# A minibinder against a Moraxellaceae DUF1834 family protein

An isoleucine on a beta strand, with lysines and arginines nearby, marks the site on this target, a DUF1834 family protein from Moraxellaceae. A 91-residue minibinder pairs its third strand with that strand and lays its second helix alongside. Nothing here is measured in a lab: structures and outcomes alike are computed predictions.

Target: MSTLEYFAVEPILVDHIKTNVDGLIDVDTPFSIEEMLDNRNNAPSVSLIWYGERFSEQVGRDNRTKSIQYDQWLVVLKINDTCAQSVDTHSIRALADPYIMQLHDCMMGFNPELKGYGRFDKTASPVTNGSDSGFAYFPFMFEILRKI

Starting design: SAREERALRRLARKAEGALAAWRAAGAKGDAEIFFSLTVNENGIASVDTEIRFSSGKIERFTTYFPAEIADYPDVAELIIQDVEDVLKENQ

Predicted starting complex, target first:
């Protein structure tokens, strides 16, 4: 029997990332990439964005049939783009590195301990790295099998 | 296919574990568990699960998923969660 809350994993993910990635000022949950970019950002921080389902077509929807789909979560690390002050020894990737390592460490194989869910795994991000308005954005896609 | 065989072997192994746990928890009867896996022309796999209790009761359910993930451990785990629920309801 699966959970009745479609987004029950979201608060679990927020807490998990806050607990396991040191030095983040915030973990927020914008509705979309567009909203993330429009918001005032604190950095270093993570935005957690539900990216939808990779869904196989279902046949029948009664208590005798179930479907397993991937739920996809885009996890975006946001870093102040201050590398313009130092060209030689600092790169934005070097500043991001400790956060990225901790994020991958805590997300790979993470079990949210919710009935009907598997474990998180990383997949290719559909969004590339970028910068905007003084921030560098590092997007990562994590997905989890979910039984509906 | 080799993927389908791996999927069925994993299900069989996990089902034996679920039955052992169910018996140890004080089940009054016994049960047999059967799985069949089919893949349609659109690449959608289904596993039909049948649980036959010594009482004569039969419970059936079907799980759908993309064929390419059929042998992922989490697929088997999710199916076995439903097996465990049915066994518990019939203890």
């Amino acid at each position: 029997m699966s959970t009745l809350e479609y987004f029950a994993v979201e608060p679990i993910l927020v807490d998990h990332i806050k607990t396991n990635v040191d030095g983040l000022i915030d973990v927020d949950t914008p509705f979309s990439i567009e909203e993330m970019l429009d918001n005032r950002n604190n950095a270093p921080s993570v935005s957690l964005i539900w990216y939808g389902e990779r869904f196989s077509e279902q046949v029948g929807r009664d208590n005798r049939t179930k479907s397993i789909q991937y739920d996809q979560w885009l996890v975006v690390l946001k870093i102040n783009d201050t590398c313009a002050q130092s060209v030689d020894t600092h790169s934005i990737r070097a500043l991001a590195d400790p956060y990225i390592m901790q994020l991958h460490d805590c997300m790979m194989g993470f079990n949210p301990e919710l009935k009907g869910y598997g474990r998180f795994d990383k997949t290719a991000s559909p969004v590339t790295n970028g910068s905007d308005s003084g921030f560098a954005y590092f997007p990562f896609m994590f997905e989890i099998l979910r039984k509906i | 296919s080799a993927r389908e065989e791996r999927a069925l072997r994993r299900l069989a192994r996990k089902a034996e574990g679920a039955l052992a746990a169910w018996r140890a928890a004080g089940a009054k009867g016994d049960a047999e568990i059967f799985f069949s896996l089919t893949v349609n022309e659109n690449g959608i796999a289904s596993v039909d699960t049948e649980i036959r209790f010594s009482s004569g009761k039969i419970e059936r359910f079907t799980t759908y998923f993309p064929a390419e993930i059929a042998d992922y451990p989490d697929v088997a785990e999710l199916i076995i969660q439903d097996v465990e629920d049915v066994l518990k309801e019939n203890q």

Each step is compared with the working design, the best so far.

## Step 1: L78Q

Binder Leu78, on helix 2, nestles against target Ile68, Gly116, Tyr117, Leu145 and Lys147. In the prediction, the L78Q variant looks like a far worse binder than the working design. No reliable complex emerges, probably because a polar amide suits this greasy patch poorly.

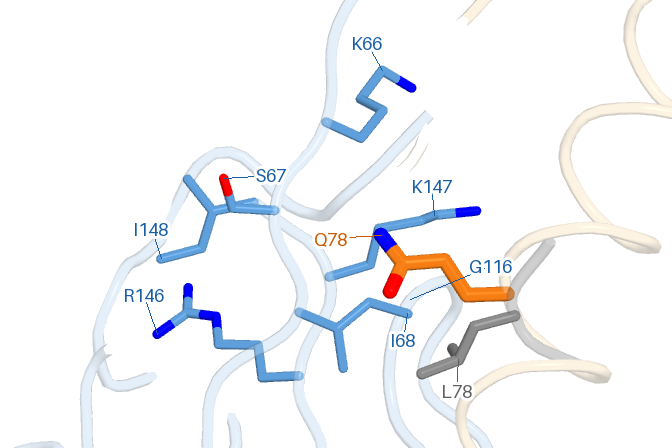
L78Q on the earlier pose, old side chain gray and new orange, with target residues including Ile68, Gly116 and Lys147 in blue. Here and below, any dashes link polar atoms that lie close in one sampled model; the text goes by what most predictions agree on, which may be fewer bonds.

## Step 2: D74I/V75M

On binder helix 2, Asp74 touches target Gly118 and holds Arg119 by a salt bridge and a hydrogen bond to its backbone. Binder Val75 grazes target Ile68 and Leu145. Swapping in D74I/V75M is expected to leave a much weaker binder. Its placement is uncertain, and either lost charge or added bulk could be responsible.

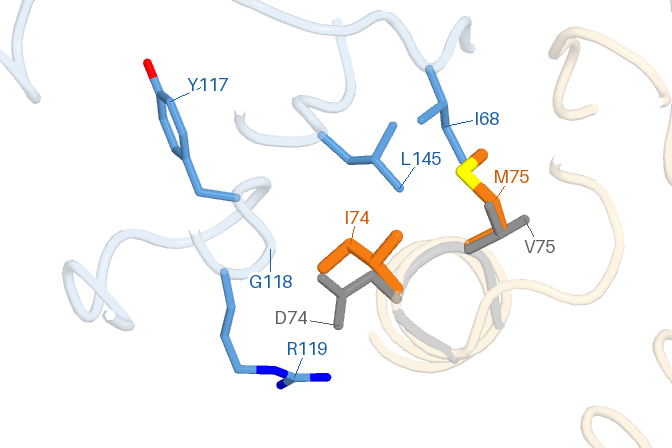
D74I/V75M on the earlier pose, near target Ile68, Arg119 and Leu145.

## Step 3: Y64W/V75Y

Binder Tyr64, on strand 3, rests on target Val59 and Thr65 and pairs its backbone with Lys66 and Ile68, while binder Val75 makes only glancing contact. According to the prediction, Y64W/V75Y makes the binder far worse at holding the target. No dependable pose results, perhaps because one or both larger rings crowd the interface.

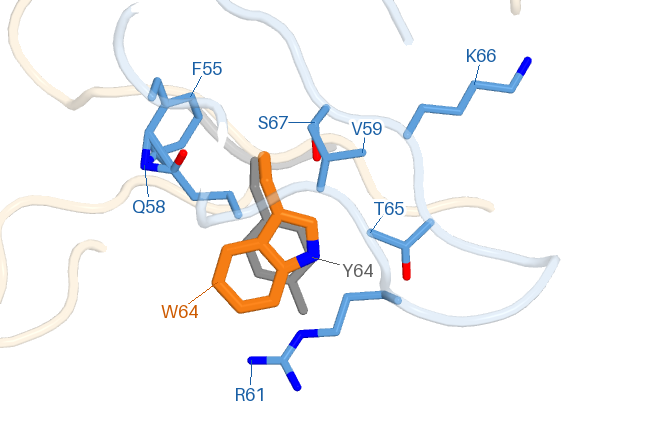
Y64W with target Phe55, Val59 and Thr65.

## Step 4: D74E

This substitution lengthens binder Asp74, the partner of target Arg119, while keeping its charge. The computed verdict on D74E is inconsequential, and Asp74 stays. Glu74 only brushes target Gly118, Arg119 and Leu145, and binder Leu78 loses its contact with target Leu145. The exact salt bridge thus appears dispensable, at least with an acid still nearby.

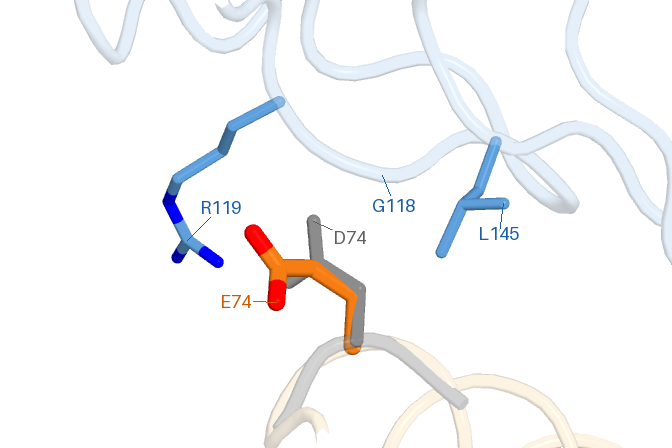
D74E with target Gly118, Arg119 and Leu145.

## Step 5: F65W

Binder Phe65, on strand 3, leans on target Ile68. It seems from the model that the F65W variant binds much less strongly than the working design. It finds no convincing position, which suggests too little room for an indole.

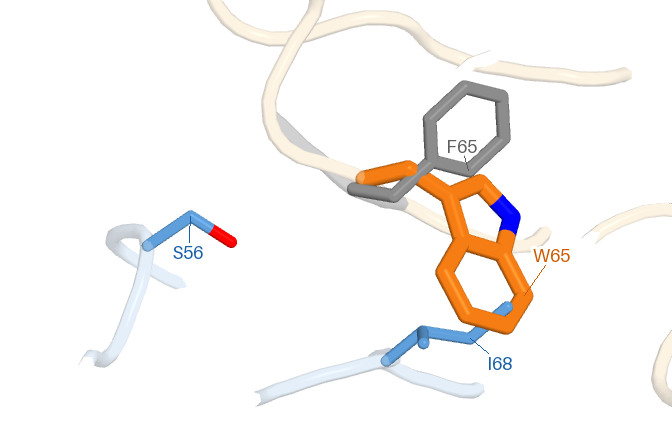
F65W on the earlier pose, near target Ser56 and Ile68.

## Step 6: L78K

Lysine replaces binder Leu78 against target Ile68, Leu145 and Lys147. L78K yields a far looser predicted binder, with no trustworthy pose. Burying a positive charge beside a target lysine is probably costly.

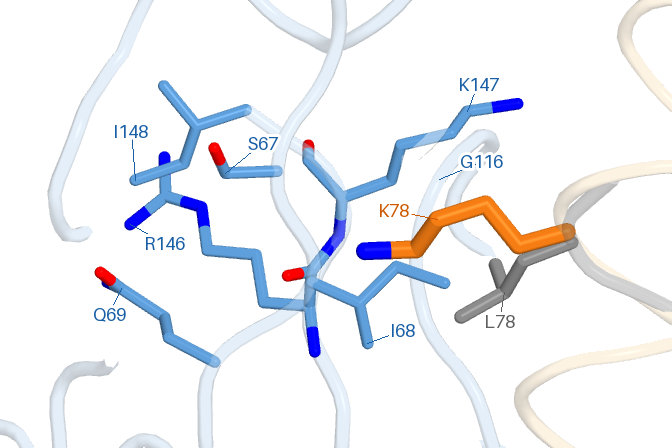
L78K on the earlier pose, near target Ile68, Gly116 and Lys147.

## Step 7: D82E/D85W

On helix 2, binder Asp82 forms salt bridges with target Lys66 and Lys147, and binder Asp85 with target Lys115. As modelled, the D82E/D85W variant looks like a much worse binder than the working design. The complex is unresolved. One acid is lengthened and another removed, and either could upset the pairing with these lysines.

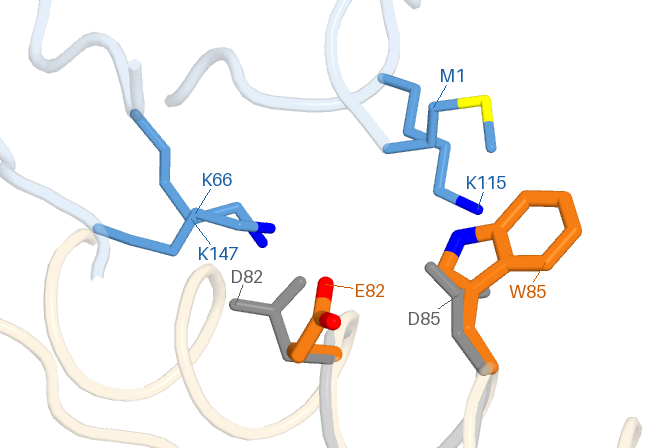
D82E/D85W on the earlier pose, near target Lys66, Lys115 and Lys147.

## Step 8: Y64H/Y72N

Binder Tyr64 lies on target Val59 and Thr65, while binder Tyr72, in a loop, skims target Tyr70 and Leu145. Swapping in Y64H/Y72N is predicted to give a stronger binder, which becomes the working design. His64 keeps the packing and strand pairing, Asn72 settles against target Leu145, and binder Glu77 loses its salt bridge to target Arg119. Smaller side chains may seat more easily, but neither substitution can be credited alone.

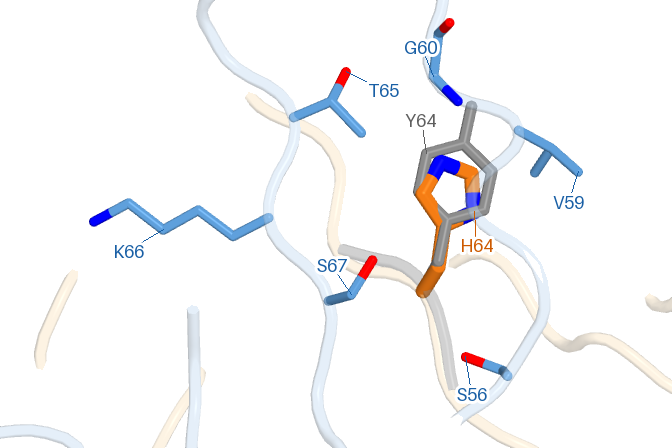
Y64H with target Val59, Thr65 and Lys66.

## Step 9: D74H

Histidine replaces binder Asp74, which engages target Gly118 and Arg119. According to the prediction, D74H makes the binder much worse at holding the target. His74 touches Arg119 without the salt bridge or hydrogen bond. Since glutamate also loses those bonds yet is tolerated, the missing negative charge or the ring's shape is the likelier cause.

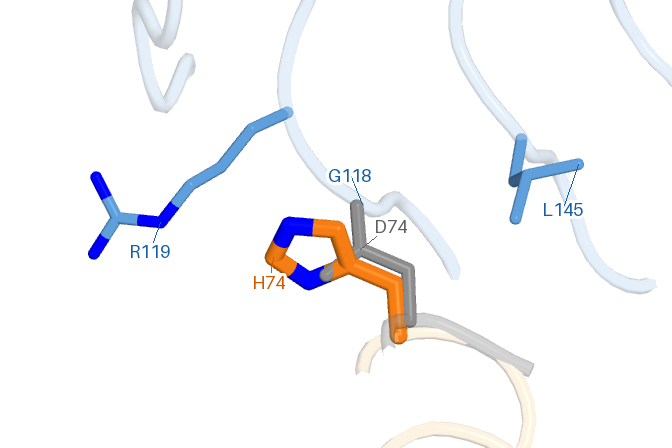
D74H with target Gly118, Arg119 and Leu145.

## Step 10: T62S

Binder Thr62, on strand 3, makes backbone hydrogen bonds with target Arg64 and Lys66. The predicted effect of T62S is inconsequential, so Thr62 remains. Serine keeps the same bonds, which presumably have no need of threonine's methyl group.

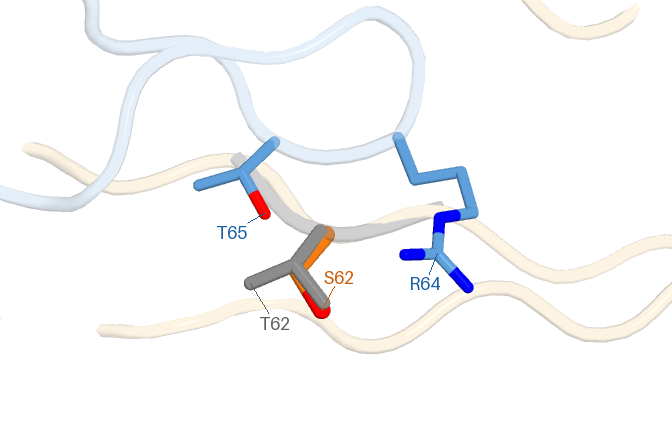
T62S with target Arg64 and Thr65.

## Step 11: D74E/D82A

Binder Asp74 pairs with target Arg119, and binder Asp82 with target Lys66 and Lys147. The modelled D74E/D82A variant seems to bind far less strongly than the working design, and has no settled pose. D74E alone is neutral in the starting design, so suspicion falls on alanine's inability to pair with the lysines.

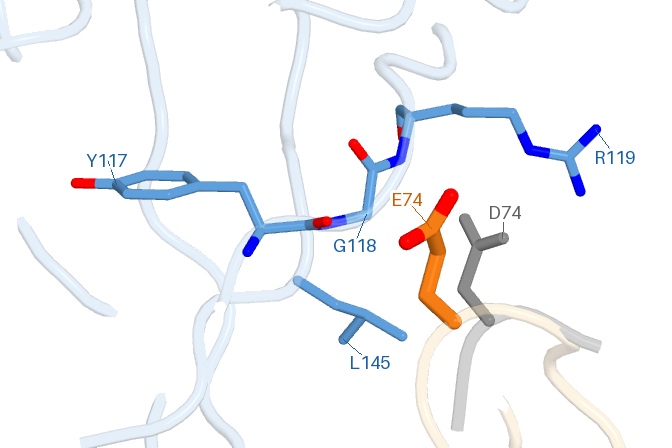
D74E on the earlier pose, near target Tyr117, Gly118 and Arg119.

## Step 12: E59N

Binder Glu59, on strand 3, has no consistent target contact at this stage. E59N yields a predicted binder equivalent to the working design and is not kept. Asn59 likewise finds no lasting partner, which may explain the indifference.

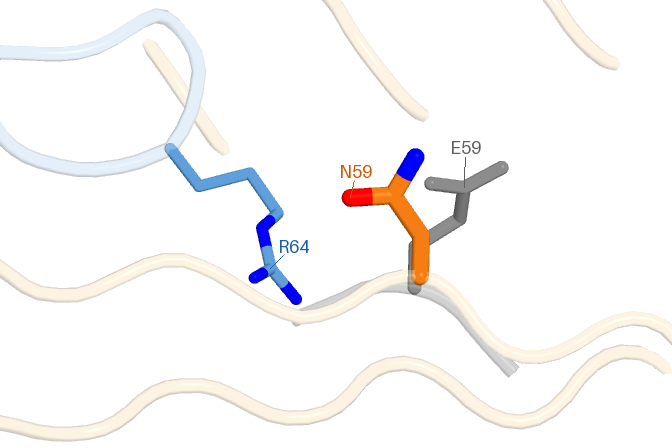
E59N with target Arg64.

## Step 13: F61L

Binder Phe61, on strand 3, lies against target Arg64. In the prediction, the F61L variant looks like a better binder than the working design, and it is carried forward. Leu61 keeps that contact, and binder Glu89 gains a salt bridge to the same arginine. The smaller side chain may let the arginine reach the acid.

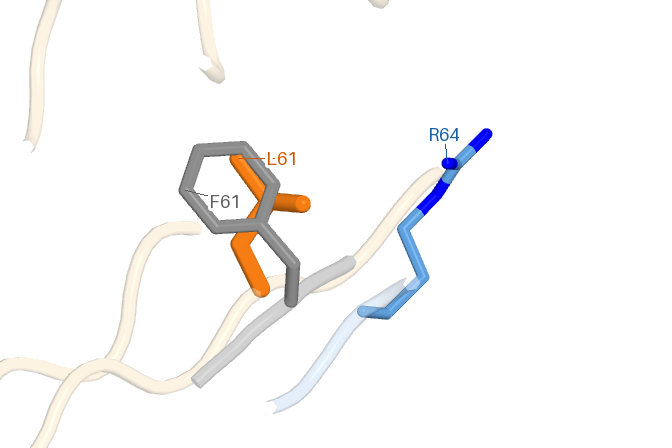
F61L with target Arg64.

## Step 14: L78V

Valine shortens binder Leu78, which spans target Ile68, Gly116, Tyr117, Leu145 and Lys147. Swapping in L78V is expected to leave a far weaker binder. Val78 no longer reaches Tyr117 or makes leucine's backbone hydrogen bond to Lys147. Binder Ile69 and Asp82 lose packing on target Leu145 and Lys66, respectively, although binder Asn72 gains a hydrogen bond to target Tyr70 and binder Gln81 meets target Lys115. Leucine's reach and shape apparently matter along with its hydrophobicity.

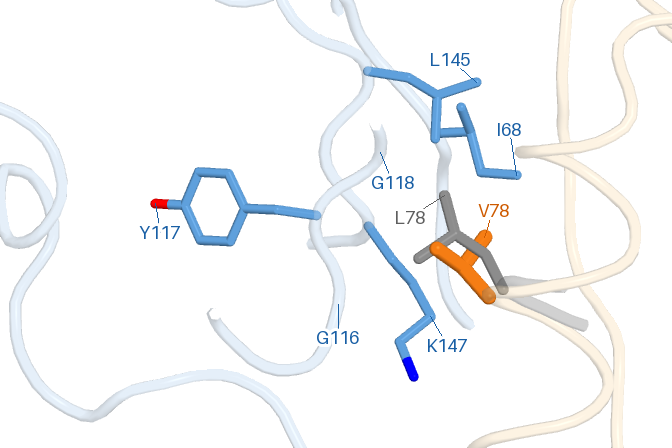
L78V with target Ile68, Tyr117, Leu145 and Lys147.

## Step 15: E59R/Q81L

Binder Glu59 now forms a salt bridge with target Arg64, and binder Gln81, on helix 2, hydrogen-bonds to the backbone of target Gly116. According to the prediction, E59R/Q81L makes the binder far worse at holding the target. No clear pose emerges. Repulsion between arginines, the loss of a hydrogen-bonding side chain, or both could explain it.

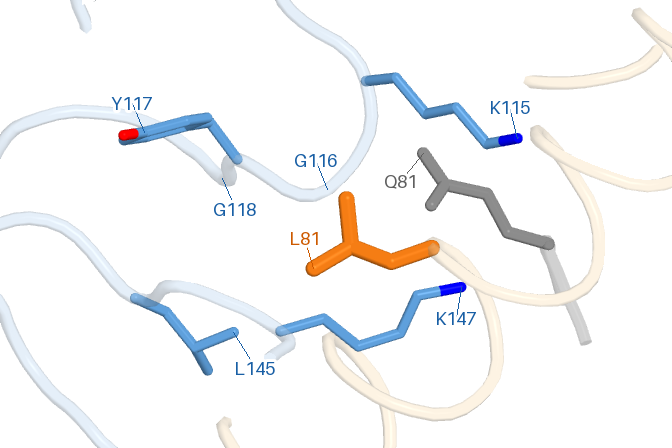
Q81L with target Lys115, Gly116 and Lys147.

## Step 16: Q81E

Binder Gln81, bonded to the backbone of target Gly116, becomes an acid of similar size. The computed verdict on Q81E is beneficial, and it is kept. Glu81 retains a hydrogen bond to Gly116, rests against target Lys115 and adds a salt bridge to target Lys147. The gain plausibly comes from complementing these lysines without added bulk.

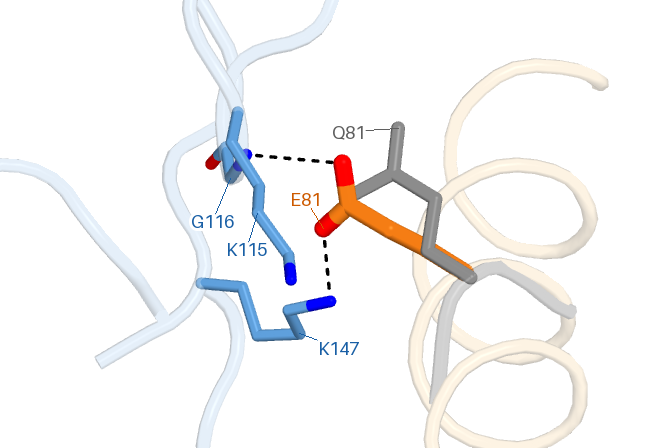
Q81E with target Lys115, Gly116 and Lys147.

## F61L/Y64H/Y72N/Q81E

The best design overall carries these four substitutions and is predicted to bind far better than the start, with a confidently modelled interface.

Final design: SAREERALRRLARKAEGALAAWRAAGAKGDAEIFFSLTVNENGIASVDTEIRFSSGKIERLTTHFPAEIADNPDVAELIIEDVEDVLKENQ

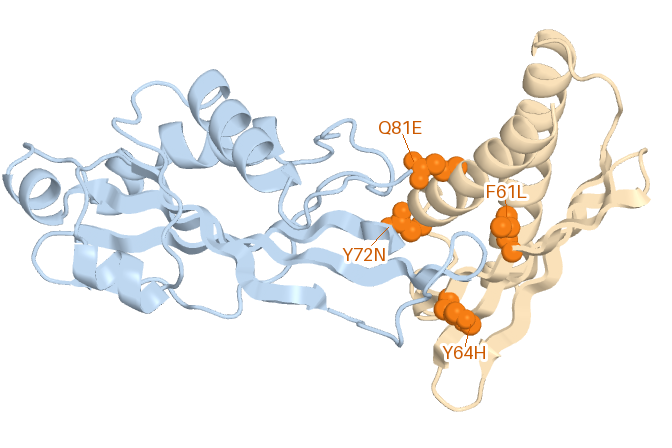
The final complex, target pale blue and binder pale orange, with the F61L/Y64H/Y72N/Q81E side chains as orange spheres.

## What the target wants

The predictions favor a paired strand beside a closely fitted hydrophobic core. Binder positions 62 and 64 pair through their backbones with target Arg64, Lys66 and Ile68. Threonine or serine serves at 62, leucine is preferred to phenylalanine at 61, and His64 with Asn72 is preferred to two tyrosines. Binder Phe65 and Leu78 cover target Ile68, and leucine far outperforms glutamine, lysine and valine at 78.

Around that core, the predictions favor acids. Binder Asp74, or glutamate there, faces target Arg119. Binder Glu81, Asp82 and Asp85 meet the cluster of target Lys66, Lys115 and Lys147, and binder Glu59 and Glu89 meet target Arg64. The predictions argue against tryptophan at binder position 65 and histidine at 74. They also caution, from paired substitutions only, against enlarging binder Val75 or removing the acids at 82 and 85.